Replacements in a nanobody against a PEP-CTERM domain protein

Target, a PEP-CTERM protein-sorting domain-containing protein from Betaproteobacteria: MELTEINQTHTLQQFDASLGTLNSVTITLDGRVLSSASLLNEAAQTQIFGFVSTENFFLTGPGSIFQTFDAPLFNYGPSPIAGGQRVDLGAQDISNTLTFTAADLGSFIGGGTVDFLCTTAISNTQTGGGGNILIEQSTTAGCGLNVVYDYTADTPVEVPEPGSLALLGVAALGLVAVRRRRS

Starting binder, a nanobody, numbered sequentially along its chain: QVQLQESGGGLVQAGGSLRLSCTVSGRTPSNFAMGWFRQAAGKGREFVAAMLWNSGITYHTDSVKGRFTISKDSAKNTMYLQMNSLKPEDTAVYYCAHQAVRTPNSKPENDVNWGQGTQVTVSS

In silico complex, binder last:
């Protein structure tokens, strides 16, 4: 049984209060998992076997951010597998997006940075098989993070081009965008 | 509606131990996570540890690995945080948190449920 656990830190710039009043912080977590599996009955007789595999994504961040979701990978049986039979469960390439807003805006305001931590883990359960089923599974997973600051300028000012205010996450999939709104 | 009650906080000398408890009551989804957060005076609330209730998978922030252990008693609907080798920087209000584990088609507005917190003070 292969356990996938990743631990990815995303470091993002805080919102600069000199730009105006922060109205909301929207966070988008993109989870991706690639997994392939097969089941081999190594016994001579038929075995009834069930196999459920799920990847969990777990995100924490500033302002009490606590989000988790599952990506189902495989849900086999319970079904008979003949002696010597290999069942190829194939490959799963699952992308899942979770979007939410921060409850504590103050944690995002300042001249420094904040960190998000994305951690993944696989959960496999099985039934039956009598100890005779070889599970072969290869799994990789990763997290992407996009953060959008929505703010109101306190006075009319020239706004730098979005690329000048963009923040990039440290992880392979992290992005930060600044979205100006006038009220 | 989920309700959370923390207990077990107090004053302890550096190097000492405390065990926090969080009892879950009310209507909960079948697949959920629980966690501990802490907030020191003048600071934001920060993650300490969490567990997936059904699978038992746990997560810990780096600063507490090896010192803090999260666990549960399913019969009592209670999560625990065993805190060992306590340091003055562990001084904070500790909050229990509860959240349903989302699926790909879940609504984006699933909220975290919080307890009222329990104070932990570690003297040097």
């Amino acid at each position: 049984m292969e356990l996938t656990e990743i631990n990815q830190t995303h470091t993002l710039q805080q919102f600069d209060a000199s730009l105006g009043t922060l109205n909301s912080v929207t966070i988008t977590l993109d989870g991706r998992v690639l997994s392939s599996a097969s089941l081999l009955n190594e016994a001579a007789q038929t075995q009834i076997f069930g196999f459920v595999s799920t990847e969990n994504f777990f995100l924490t961040g500033p302002g009490s951010i606590f989000q988790t979701f599952d990506a189902p990978l495989f849900n086999y049986g319970p079904s008979p597998i003949a002696g010597g039979q290999r069942v190829d469960l194939g490959a799963q390439d699952i992308s899942n997006t979770l979007t939410f807003t921060a409850a504590d805006l103050g944690s995002f305001i300042g001249g420094g940075t904040v960190d998000f931590l994305c951690t993944t883990a696989i959960s496999n359960t099985q039934t039956g098989g009598g100890g005779n089923i070889l599970i072969e599974q290869s799994t990789t997973a990763g997290c992407g993070l996009n953060v959008v600051y929505d703010y109101t300028a306190d006075t009319p000012v020239e706004v730098p081009e979005p690329g000048s205010l963009a923040l990039l996450g440290v992880a392979a999939l992290g992005l930060v965008a600044v979205r100006r709104r006038r009220s | 509606q989920v309700q959370l009650q923390e207990s077990g906080g107090g004053l302890v000398q550096a190097g000492g131990s405390l065990r926090l408890s969080c009892t879950v009551s009310g209507r909960t989804p079948s697949n959920f996570a629980m966690g501990w957060f802490r907030q020191a005076a003048g600071k934001g609330r920060e993650f300490v540890a969490a567990m997936l209730w059904n699978s038992g998978i746990t997560y810990h922030t780096d600063s507490v690995k090896g010192r803090f252990t999260i666990s549960k008693d399913s019969a009592k609907n209670t999560m625990y945080l065993q805190m060992n080798s306590l340091k003055p920087e562990d001084t904070a209000v500790y909050y229990c948190a509860h959240q349903a584990v989302r699926t790909p088609n879940s609504k984006p507005e699933n909220d975290v449920n919080w307890g009222q917190g329990t104070q932990v003070t570690v003297s040097s």

The site lay mainly on the target's strands. The binder's CDR2 and nearby framework covered target N56, F58 and T119 to S123, while its CDR3 ran across target F66 to D70 and reached N96 to T99. All structures and binding effects here were model predictions, and experiments might show otherwise. Each candidate was made from the current lead, initially the starting binder, and compared with it.

Candidate 1. The binder was altered by Y to W at position 59, and its predicted grip loosened. In CDR2, Y59 had hydrogen-bonded to target N56 and rested against F58 and T119. Tryptophan kept the latter contacts and reached target E5, but lacking tyrosine's hydroxyl, it lost the bond, which probably contributed. The replacement was dropped.

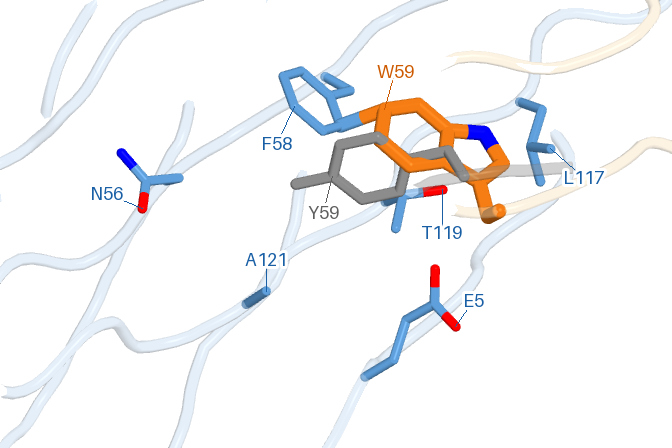
Y to W at position 59, with the old side chain gray, the new one orange, and target residues including N56, F58 and T119 blue. Only one of the repeated predictions is pictured each time, with dashes for its possible hydrogen bonds; some don't hold up in repeat predictions, and the text doesn't count them.

Candidate 2. After L to G at position 52, the binder was predicted to hold far more loosely than the current lead, which stayed. L52, in CDR2, had leaned on target N56; with glycine, no reliable complex emerged. Removing the side chain may have left a gap and made the loop floppier.

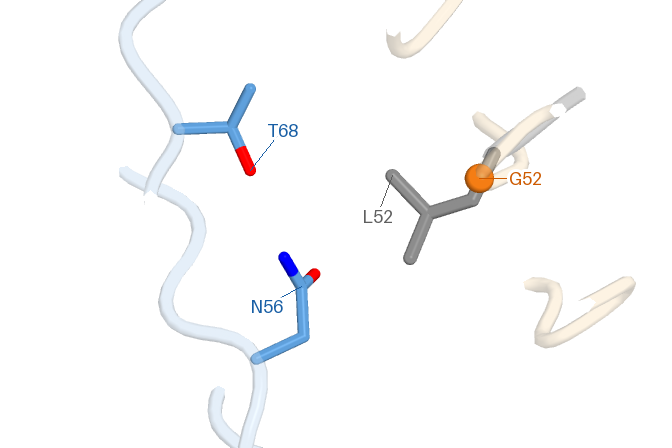
L to G at position 52, with target N56 and T68.

Candidate 3. The change of L to I at position 52 seemed to help predicted binding. Isoleucine kept the contact with target N56 and added T68, suggesting that branching nearer the backbone filled this space better. This became the current lead.

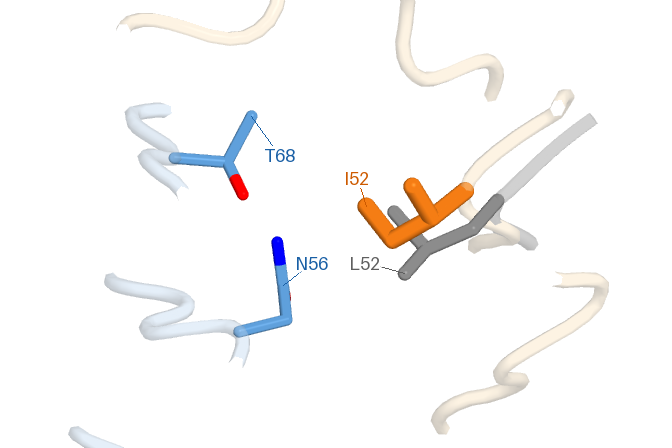
L to I at position 52, with target N56 and T68.

Candidate 4. Introduced into this binder, A to M at position 50 was a large setback for predicted binding. This CDR2 alanine had sat against target F58 and F66. Methionine gave no dependable pose, probably because those rings left little room, and was discarded.

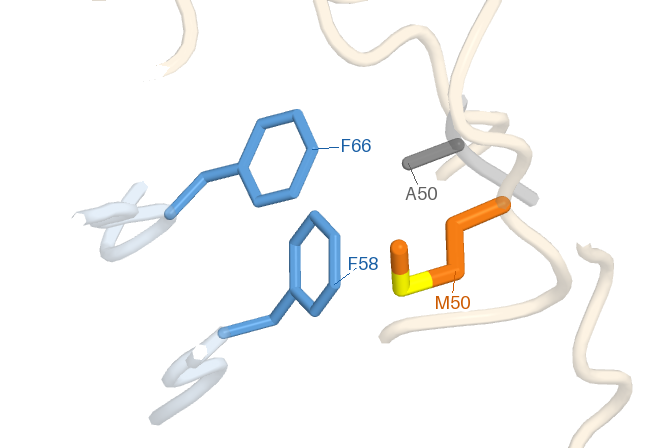
A to M at position 50, with target F58 and F66.

Candidate 5. When introduced, S to D at position 55 impaired predicted binding. The CDR2 serine had only grazed target S123. Aspartate made fuller contact there but brought its negative charge near target D70, and repulsion plausibly outweighed the gain. Serine stayed.

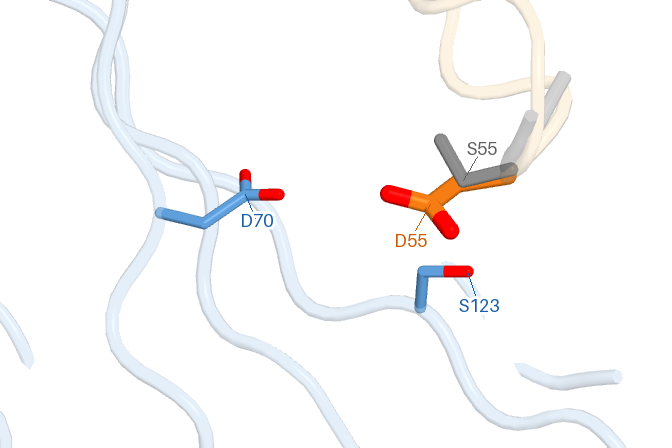
S to D at position 55, with target D70 and S123.

Candidate 6. CDR3 was altered by Q to P at position 99 and P to G at position 104, and the predicted grip loosened greatly. P99 still touched target F66 and Q67 and added T68, but lost glutamine's hydrogen bond to Q67. G104 traded proline's contacts with target P72 and N96 for a backbone hydrogen bond to N96. Both replacements could have reshaped the loop, so neither could be blamed alone, and neither was kept.

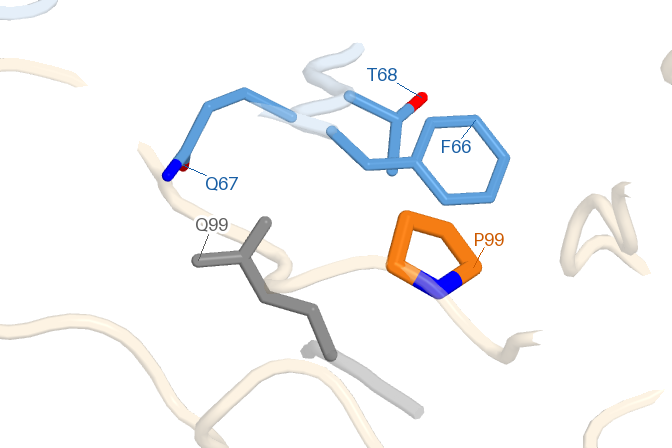
Q to P at position 99, with target F66, Q67 and T68.

Candidate 7. After K to I at position 107 and P to D at position 108, the binder was predicted to hold more tightly than the current lead. In CDR3, K107 had made no lasting contact and P108 had only brushed target T99. Now I107 lay against T99, and D108 formed a backbone hydrogen bond with it. Binder N105 also gained bonds to target N96 and T97, although binder R102 lost its hold on F69 and D70. The loop apparently settled along the target's strand. Both replacements were carried forward, their separate shares unknown.

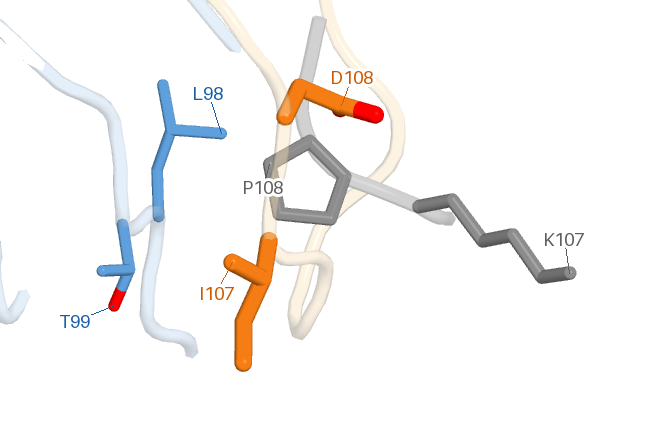
K to I at position 107 and P to D at position 108, with target L98 and T99.

Candidate 8. The change of A to T at position 100 seemed to do nothing to predicted binding. Either side chain at this CDR3 position only skimmed target T68, so the added hydroxyl apparently found no use. Alanine stayed.

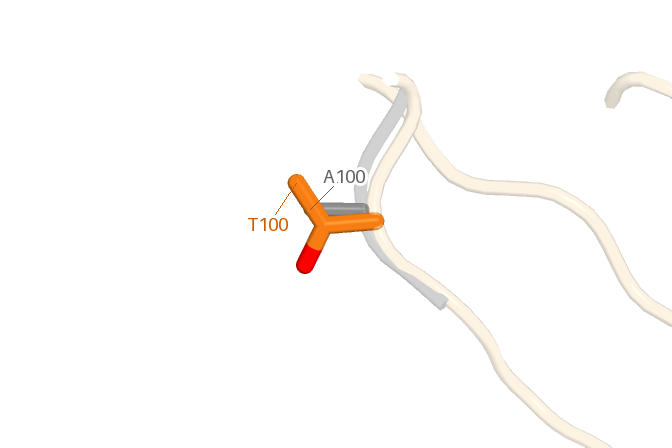
A to T at position 100, with no target residue near enough to draw.

Candidate 9. Introduced together in CDR2, I to L at position 57 and Y to W at position 59 were a large setback for predicted binding. I57 had covered target A121 and S123, whereas leucine kept only A121. W59 left target N56, F58 and A121, touching N7, L117 and T119. Tryptophan alone had hurt in candidate 1, but leucine's share was not isolated. Both were dropped.

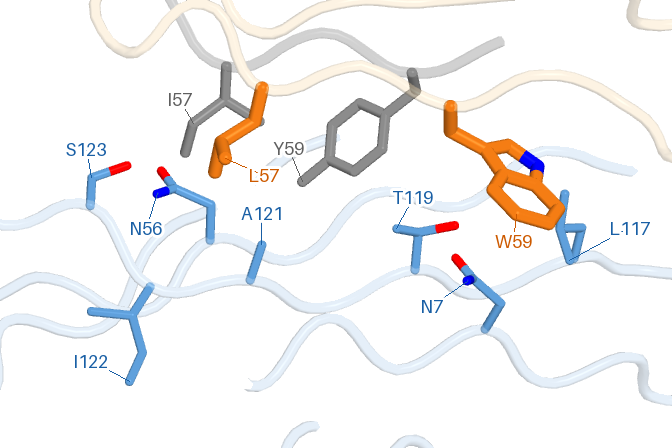
I to L at position 57 and Y to W at position 59, with target N56, T119, A121 and S123.

Candidate 10. When introduced, V to I at position 101 impaired predicted binding. Both side chains met target T68 and F69, but the neighboring CDR3 residue, R102, lost its hydrogen bond to target Q67. The extra carbon may have nudged the loop out of place. Valine stayed.

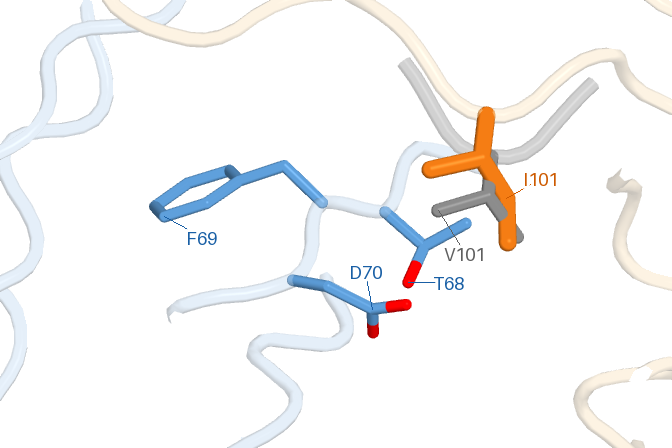
V to I at position 101, with target T68, F69 and D70.

Candidate 11. The binder was altered by D to V at position 108, and its predicted grip tightened. Valine kept the backbone bond to target T99 and added contact with L98. A hydrophobic, strand-favoring residue probably suited that leucine better than a charge did, enough to offset losses elsewhere, including binder I107's contact with T99. This became the current lead.

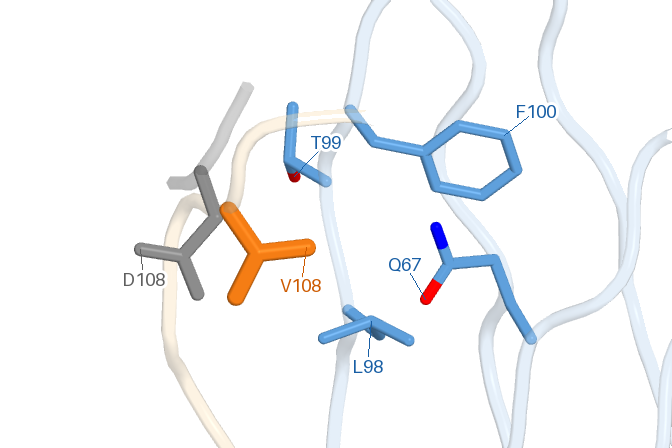
D to V at position 108, with target L98, T99 and F100.

Candidate 12. After N to E at position 105, the binder was predicted to hold more loosely than the current lead, which stayed. N105 had touched target N96 and hydrogen-bonded to the backbone of T97. Glutamate made no lasting contact, and binder S106 lost its backbone bond to target T99, suggesting that the longer, charged side chain loosened this stretch of CDR3.

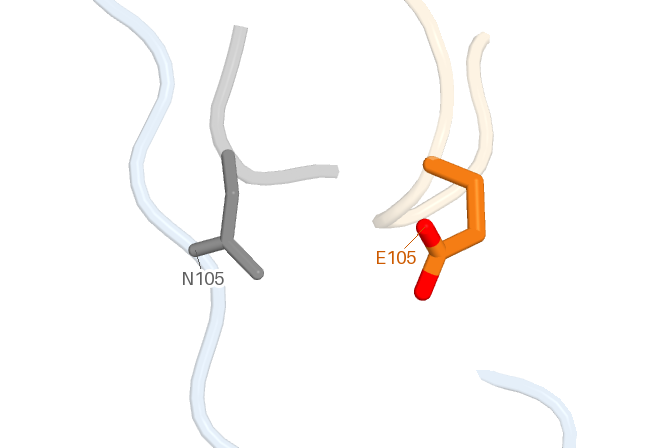
N to E at position 105, with the old binder laid onto the new pose and no target residue near enough to draw.

Candidate 13. The change of A to S at position 100 seemed to make no difference to predicted binding, and was not kept. Serine, like alanine and threonine, hardly reached target T68. Small shifts elsewhere, including binder Q99 losing its bond to target F66, had no evident net effect.

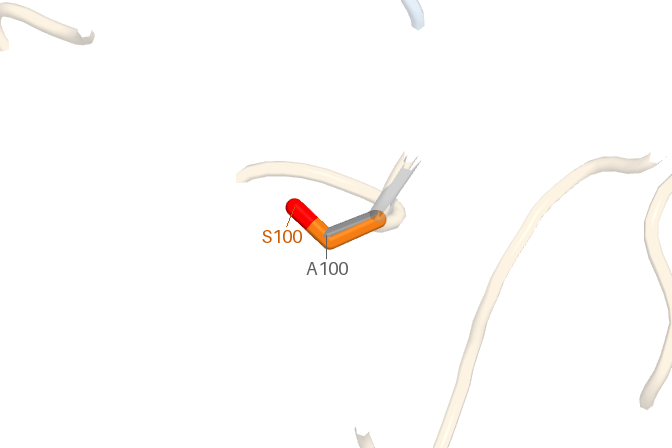
A to S at position 100, with no target residue near enough to draw.

Candidate 14. Introduced into this binder, I to G at position 57 was a large setback for predicted binding. Glycine made a backbone hydrogen bond to target S123 but gave up isoleucine's cover of A121 and S123, and binder Y59 lost its bond to target N56. Nonpolar bulk here seemed to steady CDR2. Isoleucine stayed.

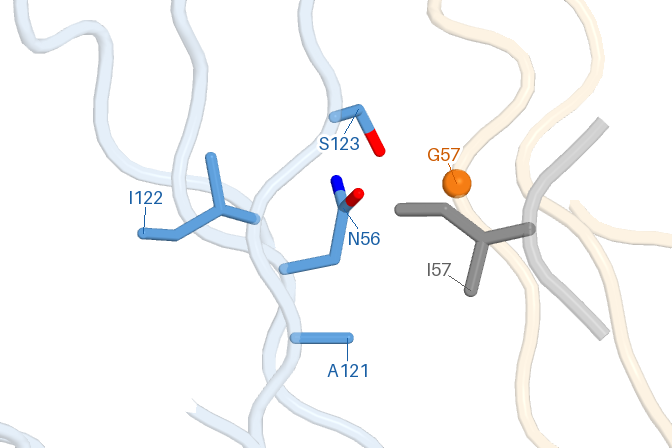
I to G at position 57, with target N56, A121 and S123.

Candidate 15. When introduced together, Y to N at position 59 and V to P at position 101 impaired predicted binding. N59 hydrogen-bonded to target N7 and T119 but abandoned N56, F58 and A121. P101 touched target D70 instead of T68 and F69. Either loss could have been responsible, and both replacements were dropped.

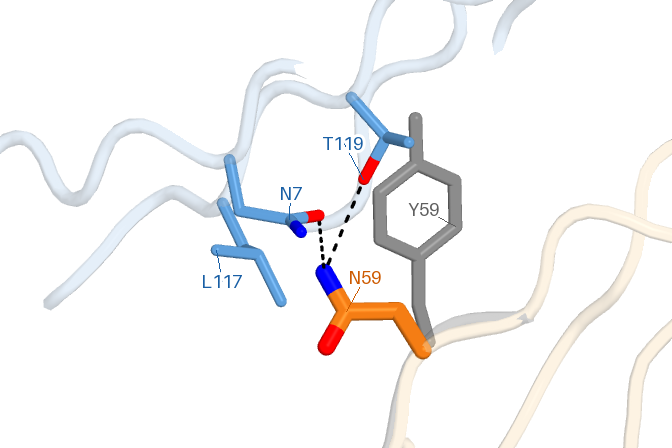
Y to N at position 59, with target N7, L117 and T119 and the old binder laid onto the new pose.

Candidate 16. The binder was altered by A to G at position 33 and S to N at position 106, and its predicted grip loosened greatly. In CDR1, A33 had rested on target F66, which glycine scarcely reached. In CDR3, N106 lost serine's backbone bond to target T99. Binder N31 and Y59 also lost their bonds to target D70 and N56, suggesting a wider shift attributable to either replacement. Neither was kept.

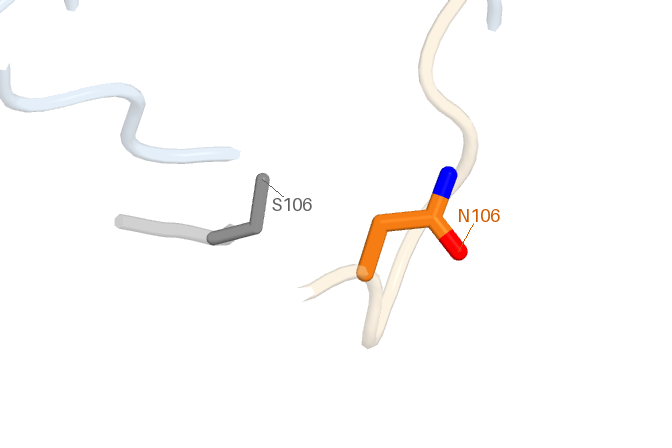
S to N at position 106, with the old binder laid onto the new pose and no target residue near enough to draw.

Candidate 17. After G to Y at position 35, the binder was predicted to hold far more loosely than the current lead, which stayed. This CDR1 glycine had lain just within reach of target F66. Tyrosine yielded no credible complex, probably because its ring filled space that F66 needed.

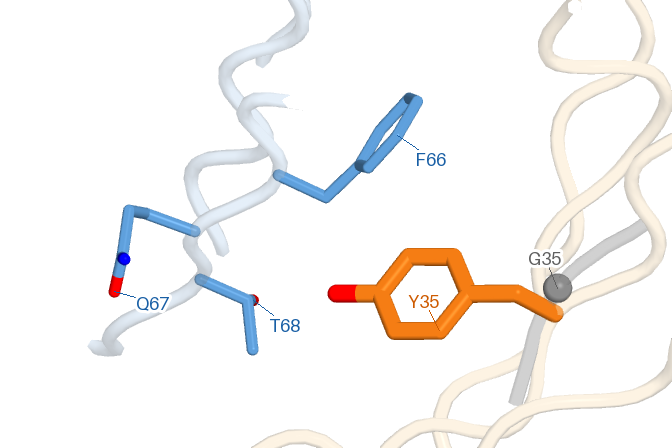
G to Y at position 35, with target F66, Q67 and T68.

Candidate 18. The change of I to D at position 57 seemed to hurt predicted binding badly, and was dropped. Aspartate made only glancing contacts around target A121 and S123, while binder I52 and Y59 both lost their hold on target N56. As with glycine, losing the hydrophobic side chain apparently unsettled CDR2.

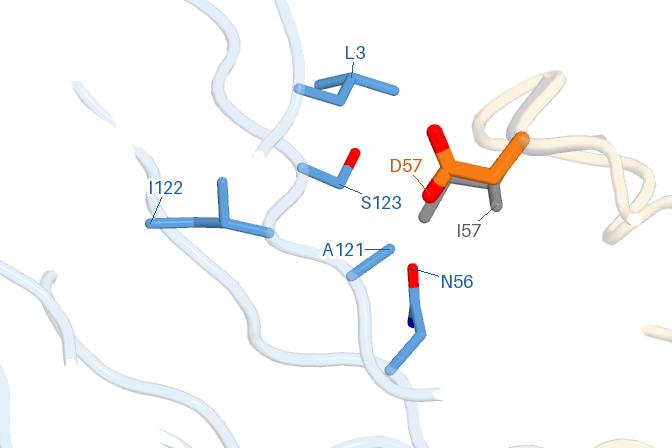
I to D at position 57, with target N56, A121 and S123.

The best design was candidate 11, carrying L to I at position 52, K to I at position 107 and P to V at position 108. It had a confidently modelled interface and was predicted to bind far better than the start.

Final binder: QVQLQESGGGLVQAGGSLRLSCTVSGRTPSNFAMGWFRQAAGKGREFVAAMIWNSGITYHTDSVKGRFTISKDSAKNTMYLQMNSLKPEDTAVYYCAHQAVRTPNSIVENDVNWGQGTQVTVSS

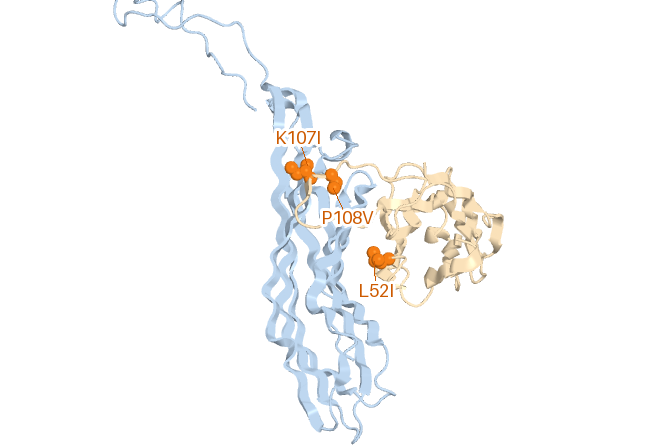
The whole final complex, with the target pale blue, the binder pale orange, and side chains differing from the start as orange spheres.

Against this target, the predictions favored leaving room for its F58 and F66, with small binder residues G35 and A50 bordered by aromatic F37 and F47. In CDR2, they favored isoleucine at 52 against target N56 and T68, isoleucine at 57 over A121 and S123, and tyrosine at 59 for its ring and its bond to N56. In CDR3, they favored V101 against target T68 and F69, beside R102 bonding to Q67, and backbone pairing with target T97 and T99 through N105, S106 and a hydrophobic V108 next to L98. Binder position 100 tolerated the small side chains tried. The predictions disfavored bulk at binder positions 35 and 50, glycine at 52 and 57, and acidic residues at 55, 57 and 105.